User: The target is the bacterial CRISPR-associated endoribonuclease Cas2: MPMTVVVTRDVADRYRGFLASVMPEVAPGVYVSPEVSRAVRERIWTVLSDWWATMPGGSVVMSWRDGTSAGGLGLAMLGTPPVELADLDGVLVVRRKASTPPVL

The starting binder is a nanobody: QVQLQESGGGLVQAGGSLRLSCAASGRTIDLYYMGWYRQAPGKERELVATIDDGGGTDYADSVRGRFTIARDNAKNTVYLQMNSLNPEDTAVYYCNAFRIGKYDQKLEDYWGQGTQVTVSS

Predicted complex (target, then binder):
């Protein structure tokens, strides 16, 4: 069964309350479930995205198995710098796009 | 199965007020997240206001302070009070009810047919 993972950081309480109501919270702000269908996952993301338009702040990352994406990894993000998934010699790596200034 | 029917739309002058209603039938709405969305011609549907099953609310920045969402579970109805309307609020307004079961992952996602709100300058 493919796993869906959602990780939140510094988001409004409503995000965490909603996610806890639909997915097990295994650590503060970390939600995982092997039972989330594509339709349910997409509706969850629509909820988070809609709320983000009205209540931005912090970050949300959702990850799932996606056989059509590089490395089989589906990824969606709010409030984080955009990232790119790349295959380097058979190893899935993450690259930050140049539009995000480095933080020292 | 939940069926949603919006009402209360119409033509109003800028600065005016309207109250939209979303009457639900088929099931009680007390366990559902309820929301109002709107879609102006040529634009994507956007979230206007939400109210969760515990009564917590949120609003788009463009309507915050002017619109109020409320639910009345005894009447199985959700309201949107719209004050200080301006022409940019002109749109078809849709009611949404959704619920996702934690253990069964059952997705329930219902939409009304919409009600037109037109704000004249």
């Amino acid at each position: 069964m493919p796993m869906t993972v959602v990780v939140t950081r510094d988001v409004a309480d409503r995000y965490r309350g909603f996610l806890a109501s639909v997915m097990p919270e295994v650590a503060p702000g970390v939600y995982v479930s092997p039972e989330v269908s594509r339709a349910v996952r997409e509706r969850i993301w629509t909820v988070l995205s809609d709320w983000w338009a009205t209540m931005p702040g912090g970050s949300v990352v959702m990850s799932w198995r996606d056989g059509t994406s590089a490395g089989g990894l589906g990824l969606a993000m709010l409030g984080t710098p955009p990232v790119e998934l790349a295959d380097l010699d058979g190893v899935l790596v993450v690259r930050r796009k140049a539009s995000t200034p480095p933080v020292l | 199965q939940v069926q949603l029917q919006e009402s209360g739309g119409g033509l109003v002058q800028a600065g005016g007020s309207l109250r939209l209603s979303c009457a639900a039938s088929g099931r009680t709405i007390d366990l559902y997240y309820m929301g109002w969305y709107r879609q102006a011609p040529g634009k994507e549907r956007e979230l206007v206001a939400t109210i969760d099953d515990g009564g917590g609310t949120d609003y788009a920045d463009s309507v915050r302070g002017r619109f109020t969402i409320a639910r009345d579970n005894a009447k199985n109805t959700v309201y949107l009070q719209m004050n200080s309307l301006n022409p940019e609020d002109t749109a078809v307004y849709y009611c949404n009810a959704f619920r996702i079961g934690k253990y069964d992952q059952k997705l329930e996602d219902y939409w009304g047919q919409g009600t037109q709100v037109t704000v004249s300058s």

Where does it sit, with residues numbered sequentially along each chain?

Advisor: It covers a mostly helical surface of the target. F18, V22, V40, I44, V47, W51 and M55 offer hydrophobic surface, R14 and R43 carry positive charge, and a helix runs into a loop across A20 to P24. All the structures and binding changes here are computational predictions, not observations.

User: The first step makes T50D and L107I in the nanobody. What happens?

Advisor: Predicted affinity decreases, so the start remains the current lead. In CDR2, D50 turns threonine's hydrogen bond with the target's R14 into a salt bridge. In CDR3, I107 keeps leucine's contacts with A39 and R43 and adds V40. Both look favorable, but the binder's N96 loses its hydrogen bond to R43, which may outweigh them.

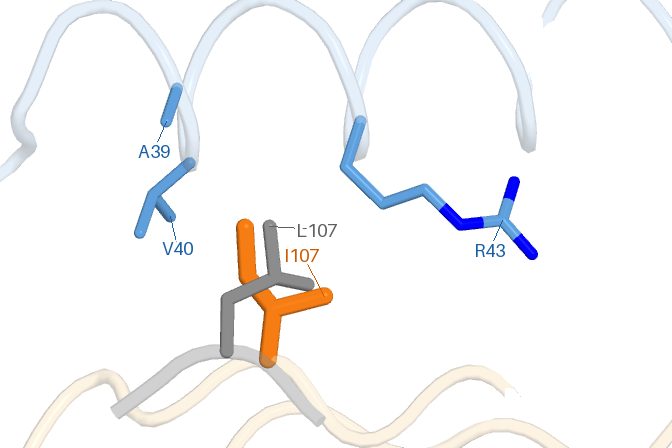
L107I is shown beside the target's A39, V40 and R43, with the old side chain gray, the new one orange and target residues blue. In every panel, a dashed line is a polar contact in that particular model; the text counts only contacts that most of the models share.

User: What about T50E, I51Y and D109Y?

Advisor: This ranks far worse, and the variant cannot be placed reliably on the target. The mutations remove T50's hydrogen bond to R14, enlarge the barely involved I51, and take away D109's salt bridge with R43. Losing that charge pair is a plausible cause, though it is not tested alone.

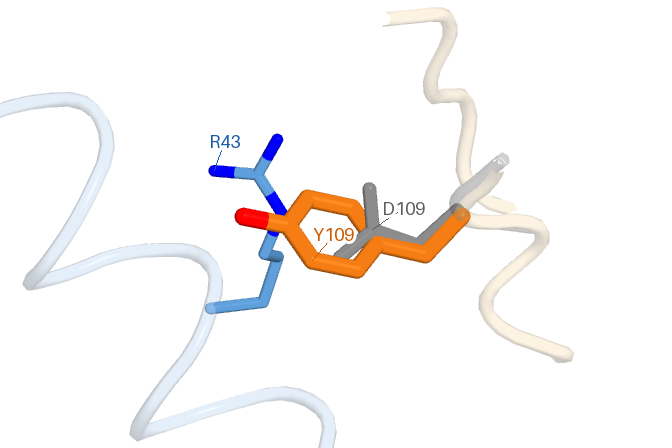
D109Y is overlaid on the earlier pose next to the target's R43.

User: And F98L with Q105G, both in CDR3?

Advisor: Predicted affinity increases, and this becomes the current lead. F98 lies against the target's F18, R43 and V47, whereas leucine keeps only R43. Glycine gives up Q105's hydrogen bond to the V22 backbone and most of its contact with E35. The binder's Y37 also loses a hydrogen bond to D50. However, I100 now reaches I44, and K102 reaches M23 and P24, so smaller residues may let the loop settle more closely.

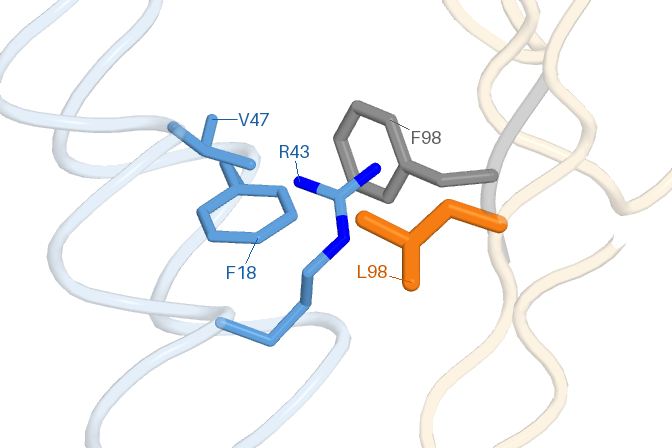
F98L is shown with the target's F18, R43 and V47.

User: From there, how do Y33I and L98F fare?

Advisor: Predicted affinity is much lower, with no dependable pose. Y33, in CDR1, rests against the target's W51, and isoleucine lacks its broad aromatic face. L98F reverses part of the previous gain, so either mutation could be responsible.

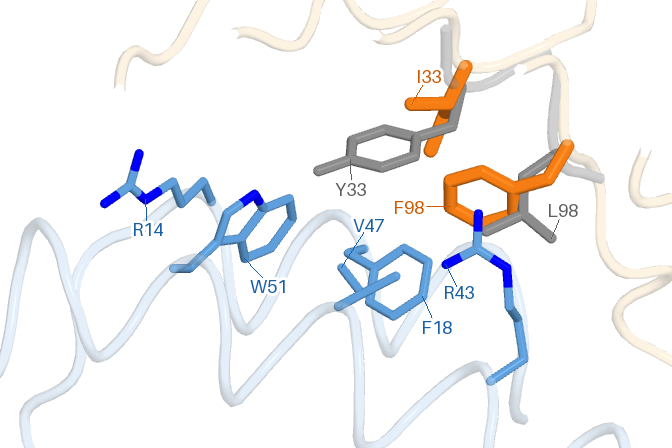
L98F and Y33I are shown with the target's R14, F18, R43, V47 and W51.

User: What do I100L and K102I do?

Advisor: The predicted effect is strongly negative. I100 nestles among the target's V22, V40 and I44, while leucine meets F18 instead. K102 hydrogen-bonds to the A20 backbone and lies along S21 to P24, but isoleucine only grazes S21. The binder's framework R45 gains a salt bridge with D50, yet also comes near the like-charged R43. CDR3 appears to slip from its seat.

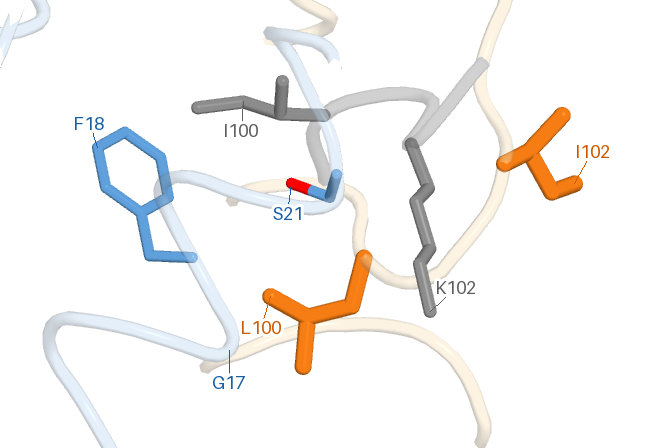
I100L and K102I are shown in the new pose, old binder overlaid, with the target's G17, F18 and S21.

User: What if D53L is paired with K102L?

Advisor: The pair ranks far worse, and the binding mode becomes uncertain. The binder's D53 has no stable target contact to lose. Leucine at 102, however, lacks both lysine's reach and the amine that can bond to a backbone carbonyl, making it the likelier cause.

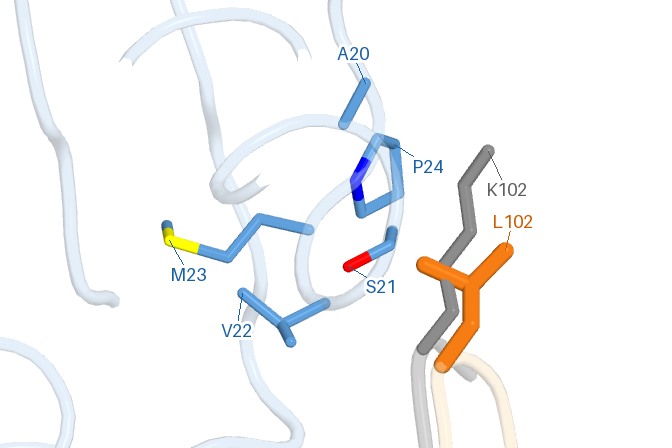
K102L is shown beside the target's A20 to P24.

User: How about D52R and D104Y?

Advisor: Predicted affinity decreases sharply, leaving no trustworthy pose. The binder's D52 forms a salt bridge with the target's R14, so arginine would set two positive charges together. D104 only brushes E35, and its contacts say little about tyrosine's effect.

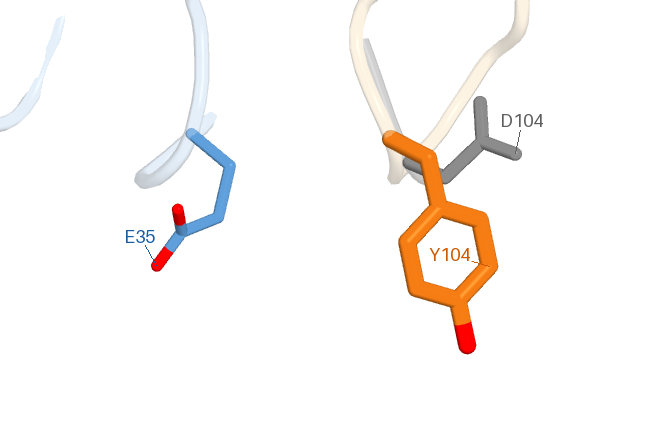
D104Y is shown near the target's E35.

User: And Y33H with K102N?

Advisor: Predicted affinity is far lower, and the complex is not reliably modelled. Histidine offers the target's W51 a smaller, more polar ring. Asparagine can donate a hydrogen bond but is probably too short to follow lysine's path along the target's loop.

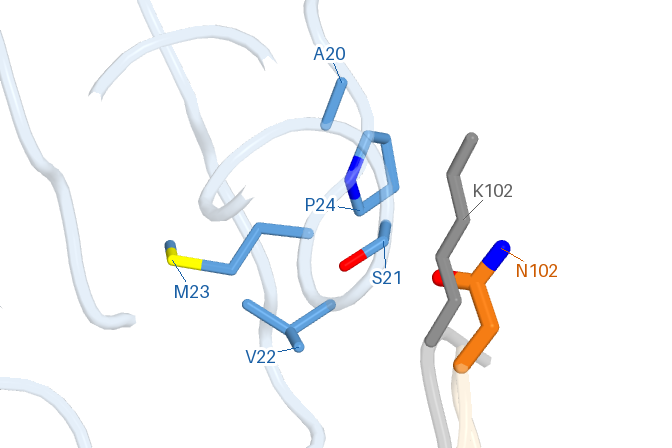
K102N is shown with the target's A20 to P24.

User: What comes of L98R and D104N?

Advisor: They have a large negative predicted effect, with no clear placement of the binder. L98 touches the target's R43, where another arginine would probably be repelled. D104N removes a negative charge at the fringe of the interface, near E35.

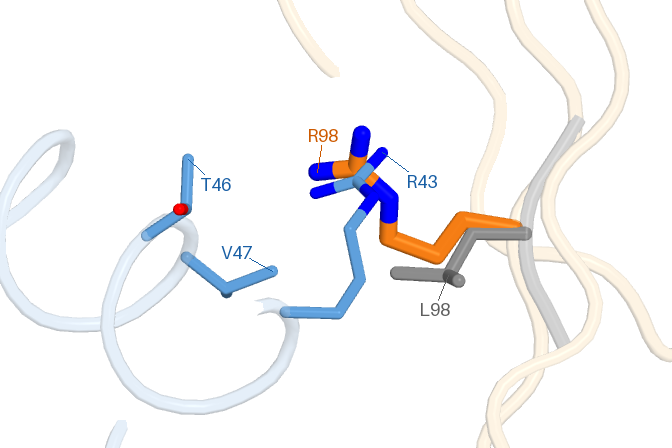
L98R is overlaid on the earlier pose with the target's R43, T46 and V47.

User: What about G56D, D58P and Y59N in CDR2?

Advisor: These rank better and are carried into the current lead. Position 56 loses its backbone hydrogen bond to the target's R14. Proline keeps D58's contact with M55 but drops W51 and the hydrogen bond to T54, while residue 59 still only skims T54. Those losses do not explain the gain. The modelled interface also shifts: the binder's Y103 now lies along A20 to P24 in place of K102, and D52 only grazes R14.

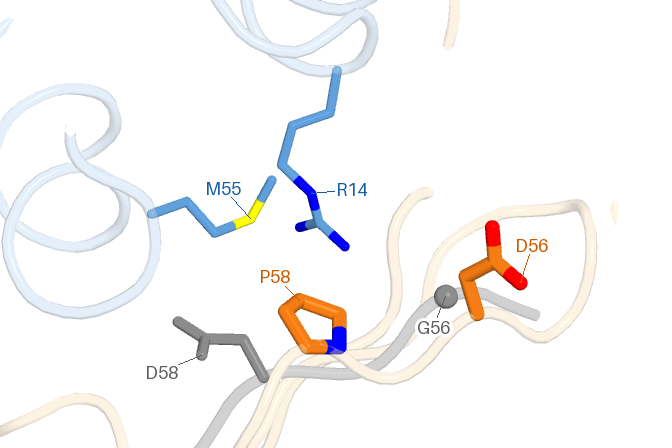
D58P and G56D are shown in the new pose, old binder overlaid, with the target's R14 and M55.

User: On that design, what do Y33F and D52S do?

Advisor: Predicted affinity falls steeply, and no convincing pose emerges. Y33 here contacts the target's R14, G17, F18 and W51. Phenylalanine keeps the ring without its hydroxyl, and serine removes a negative charge near R14. The hydroxyl or the charge may matter more than the contacts suggest.

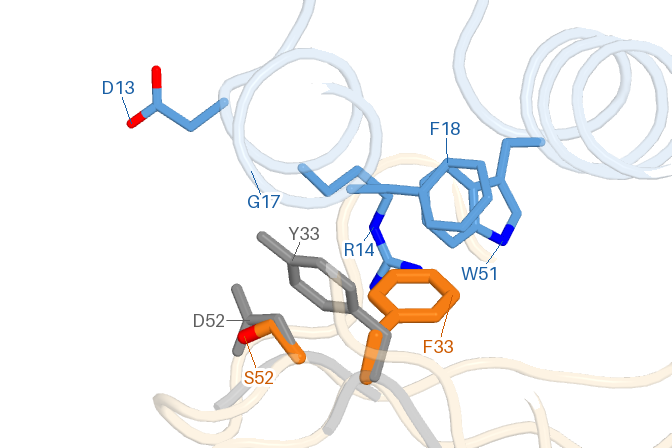
Y33F and D52S are overlaid on the earlier pose with the target's D13, R14, G17, F18 and W51.

User: And G101V with K102S?

Advisor: The variant ranks far worse. Serine gains a hydrogen bond to the target's S21 backbone, where lysine is only in light contact. Valine, though, loses the backbone-to-backbone hydrogen bond between G101 and the target's G17. Such a close approach may depend on glycine's small size.

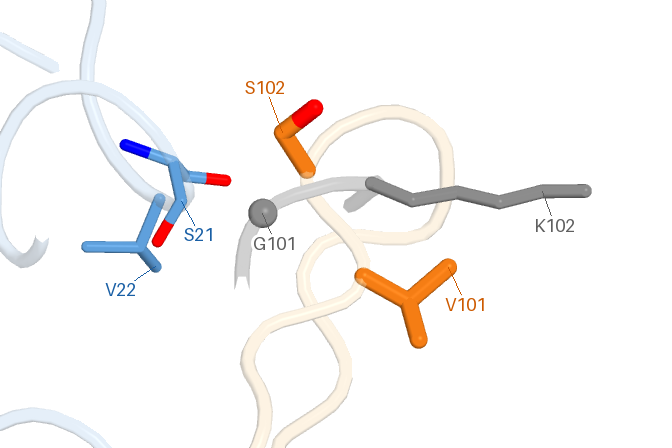
K102S and G101V are shown in the new pose, old binder overlaid, with the target's S21 and V22.

User: How does Y33W do alongside L98F?

Advisor: Predicted affinity is lower. Tryptophan keeps the target's F18 and W51 but loses R14 and G17. L98 touches F18, V47 and W51 in the current lead, and phenylalanine trades W51 for R43. Two larger rings may crowd this shared patch.

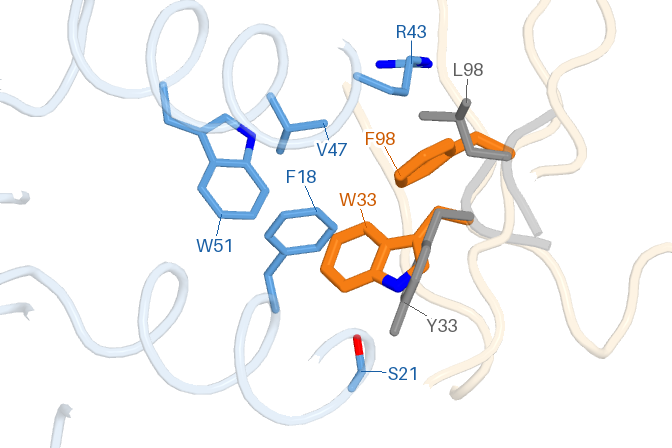
Y33W and L98F are shown in the new pose, old binder overlaid, with the target's F18, S21, R43, V47 and W51.

User: What happens with N96Q and Y103I?

Advisor: The predicted effect is heavily negative. Glutamine loses N96's light contact with the target's R43. Isoleucine loses Y103's backbone hydrogen bond with A20 and its contacts from S21 to P24. D109 also stops lying against R43. The framework's Y37 and L47 gain contacts, apparently too little to make up for a loosened CDR3.

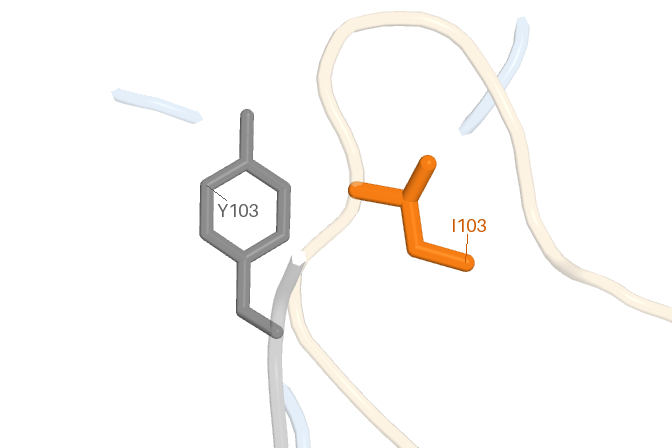
Y103I is shown in the new pose, old binder overlaid, with no target residue close enough to draw.

User: And R99H, Y103G and D109E?

Advisor: Predicted affinity decreases greatly. Histidine loses R99's backbone hydrogen bond and contact with the target's S21, while E109 preserves the salt bridge to R43. Glycine at 103 only grazes V22 and E35, again leaving the target's loop without tyrosine's cover, which may be the main cost.

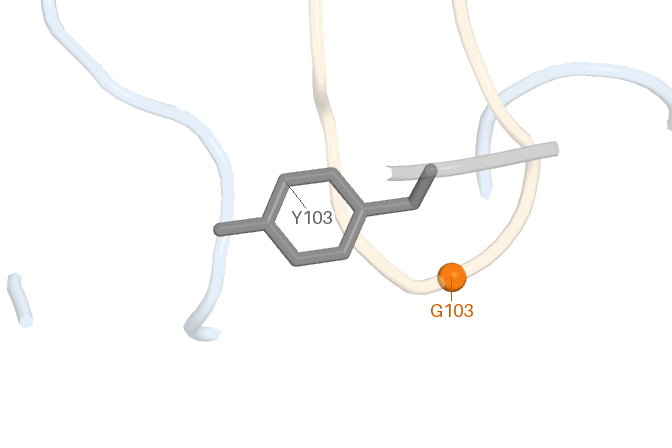
Y103G is shown in the new pose, old binder overlaid, with no target residue near enough to draw.

User: What about P58L with R99H?

Advisor: Predicted affinity is higher, making this the current lead. Proline touches only the target's M55, whereas leucine spreads across R14, W51, T54 and M55, a plausible source of the gain. The binder's T50 now meets W51, and D56 forms a salt bridge and a backbone hydrogen bond with R14. H99 again loses S21, so that loss is tolerable here. K102 returns to the target's A20 to P24.

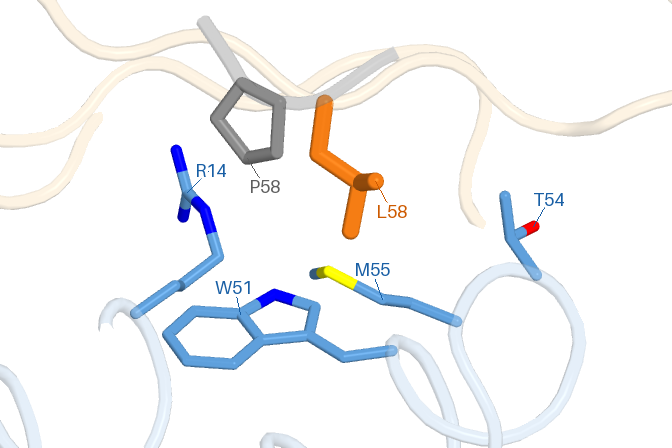
P58L is shown in the new pose, old binder overlaid, with the target's R14, W51, T54 and M55.

User: How do N59G, N96T and K102D fare?

Advisor: They rank far worse. Residue 59 stays marginal beside the target's T54, but threonine loses N96's hydrogen bond to R43, and aspartate loses all of K102's contacts. New hydrogen bonds from the binder's Y33 to R14 and Y37 to D50 evidently fail to offset these CDR3 losses.

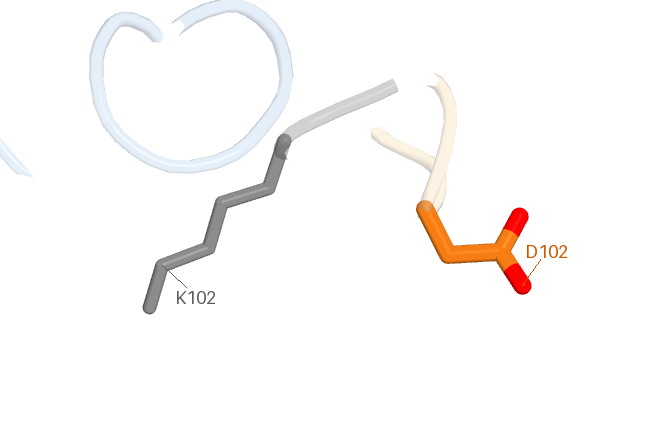
K102D is shown in the new pose, old binder overlaid, with no target residue within drawing range.

User: Which design is best overall?

Advisor: The one from the P58L and R99H step, which ranks far better than the start and has a confidently predicted interface. Relative to the start, it carries G56D, D58L, Y59N, F98L, R99H and Q105G.

Its sequence is: QVQLQESGGGLVQAGGSLRLSCAASGRTIDLYYMGWYRQAPGKERELVATIDDGGDTLNADSVRGRFTIARDNAKNTVYLQMNSLNPEDTAVYYCNALHIGKYDGKLEDYWGQGTQVTVSS

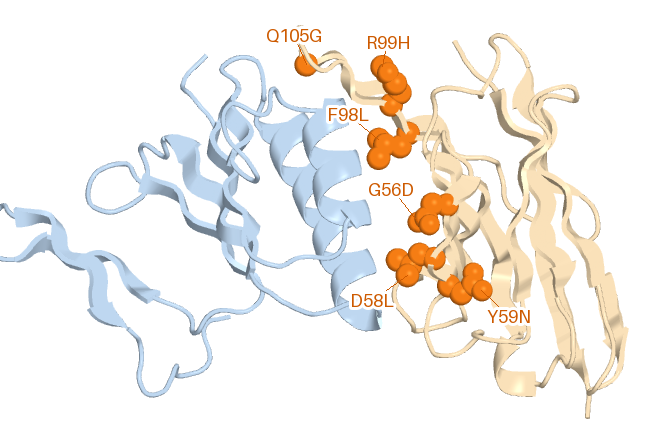
The final complex shows the target in pale blue, the binder in pale orange and the side chains that differ from the start as orange spheres.

User: So what does this target want from a binder?

Advisor: Every step combines mutations, so single-position preferences are inferences. The predictions favor covering the target's hydrophobic surface with well-fitting side chains: tyrosine at binder position 33 against F18 and W51, leucine at 58 against W51 and M55, and isoleucine at 100 among V22, V40 and I44. At 98, leucine is favored over phenylalanine.

They also favor acidic or polar partners for the target's arginines. The binder's D56 pairs with R14, while D109 and N96 hold R43, with L98 and L107 alongside. Along the target's A20 to P24, they favor keeping the binder's G101, K102 and Y103, with the long lysine or the tyrosine providing the cover.

They disfavor arginine at binder positions 52 and 98, facing the target's own arginines, and every tested replacement of Y33, K102 or Y103 belongs to a variant with lower predicted affinity. An added salt bridge or hydrogen bond does not seem to pay when CDR3 loses its hold.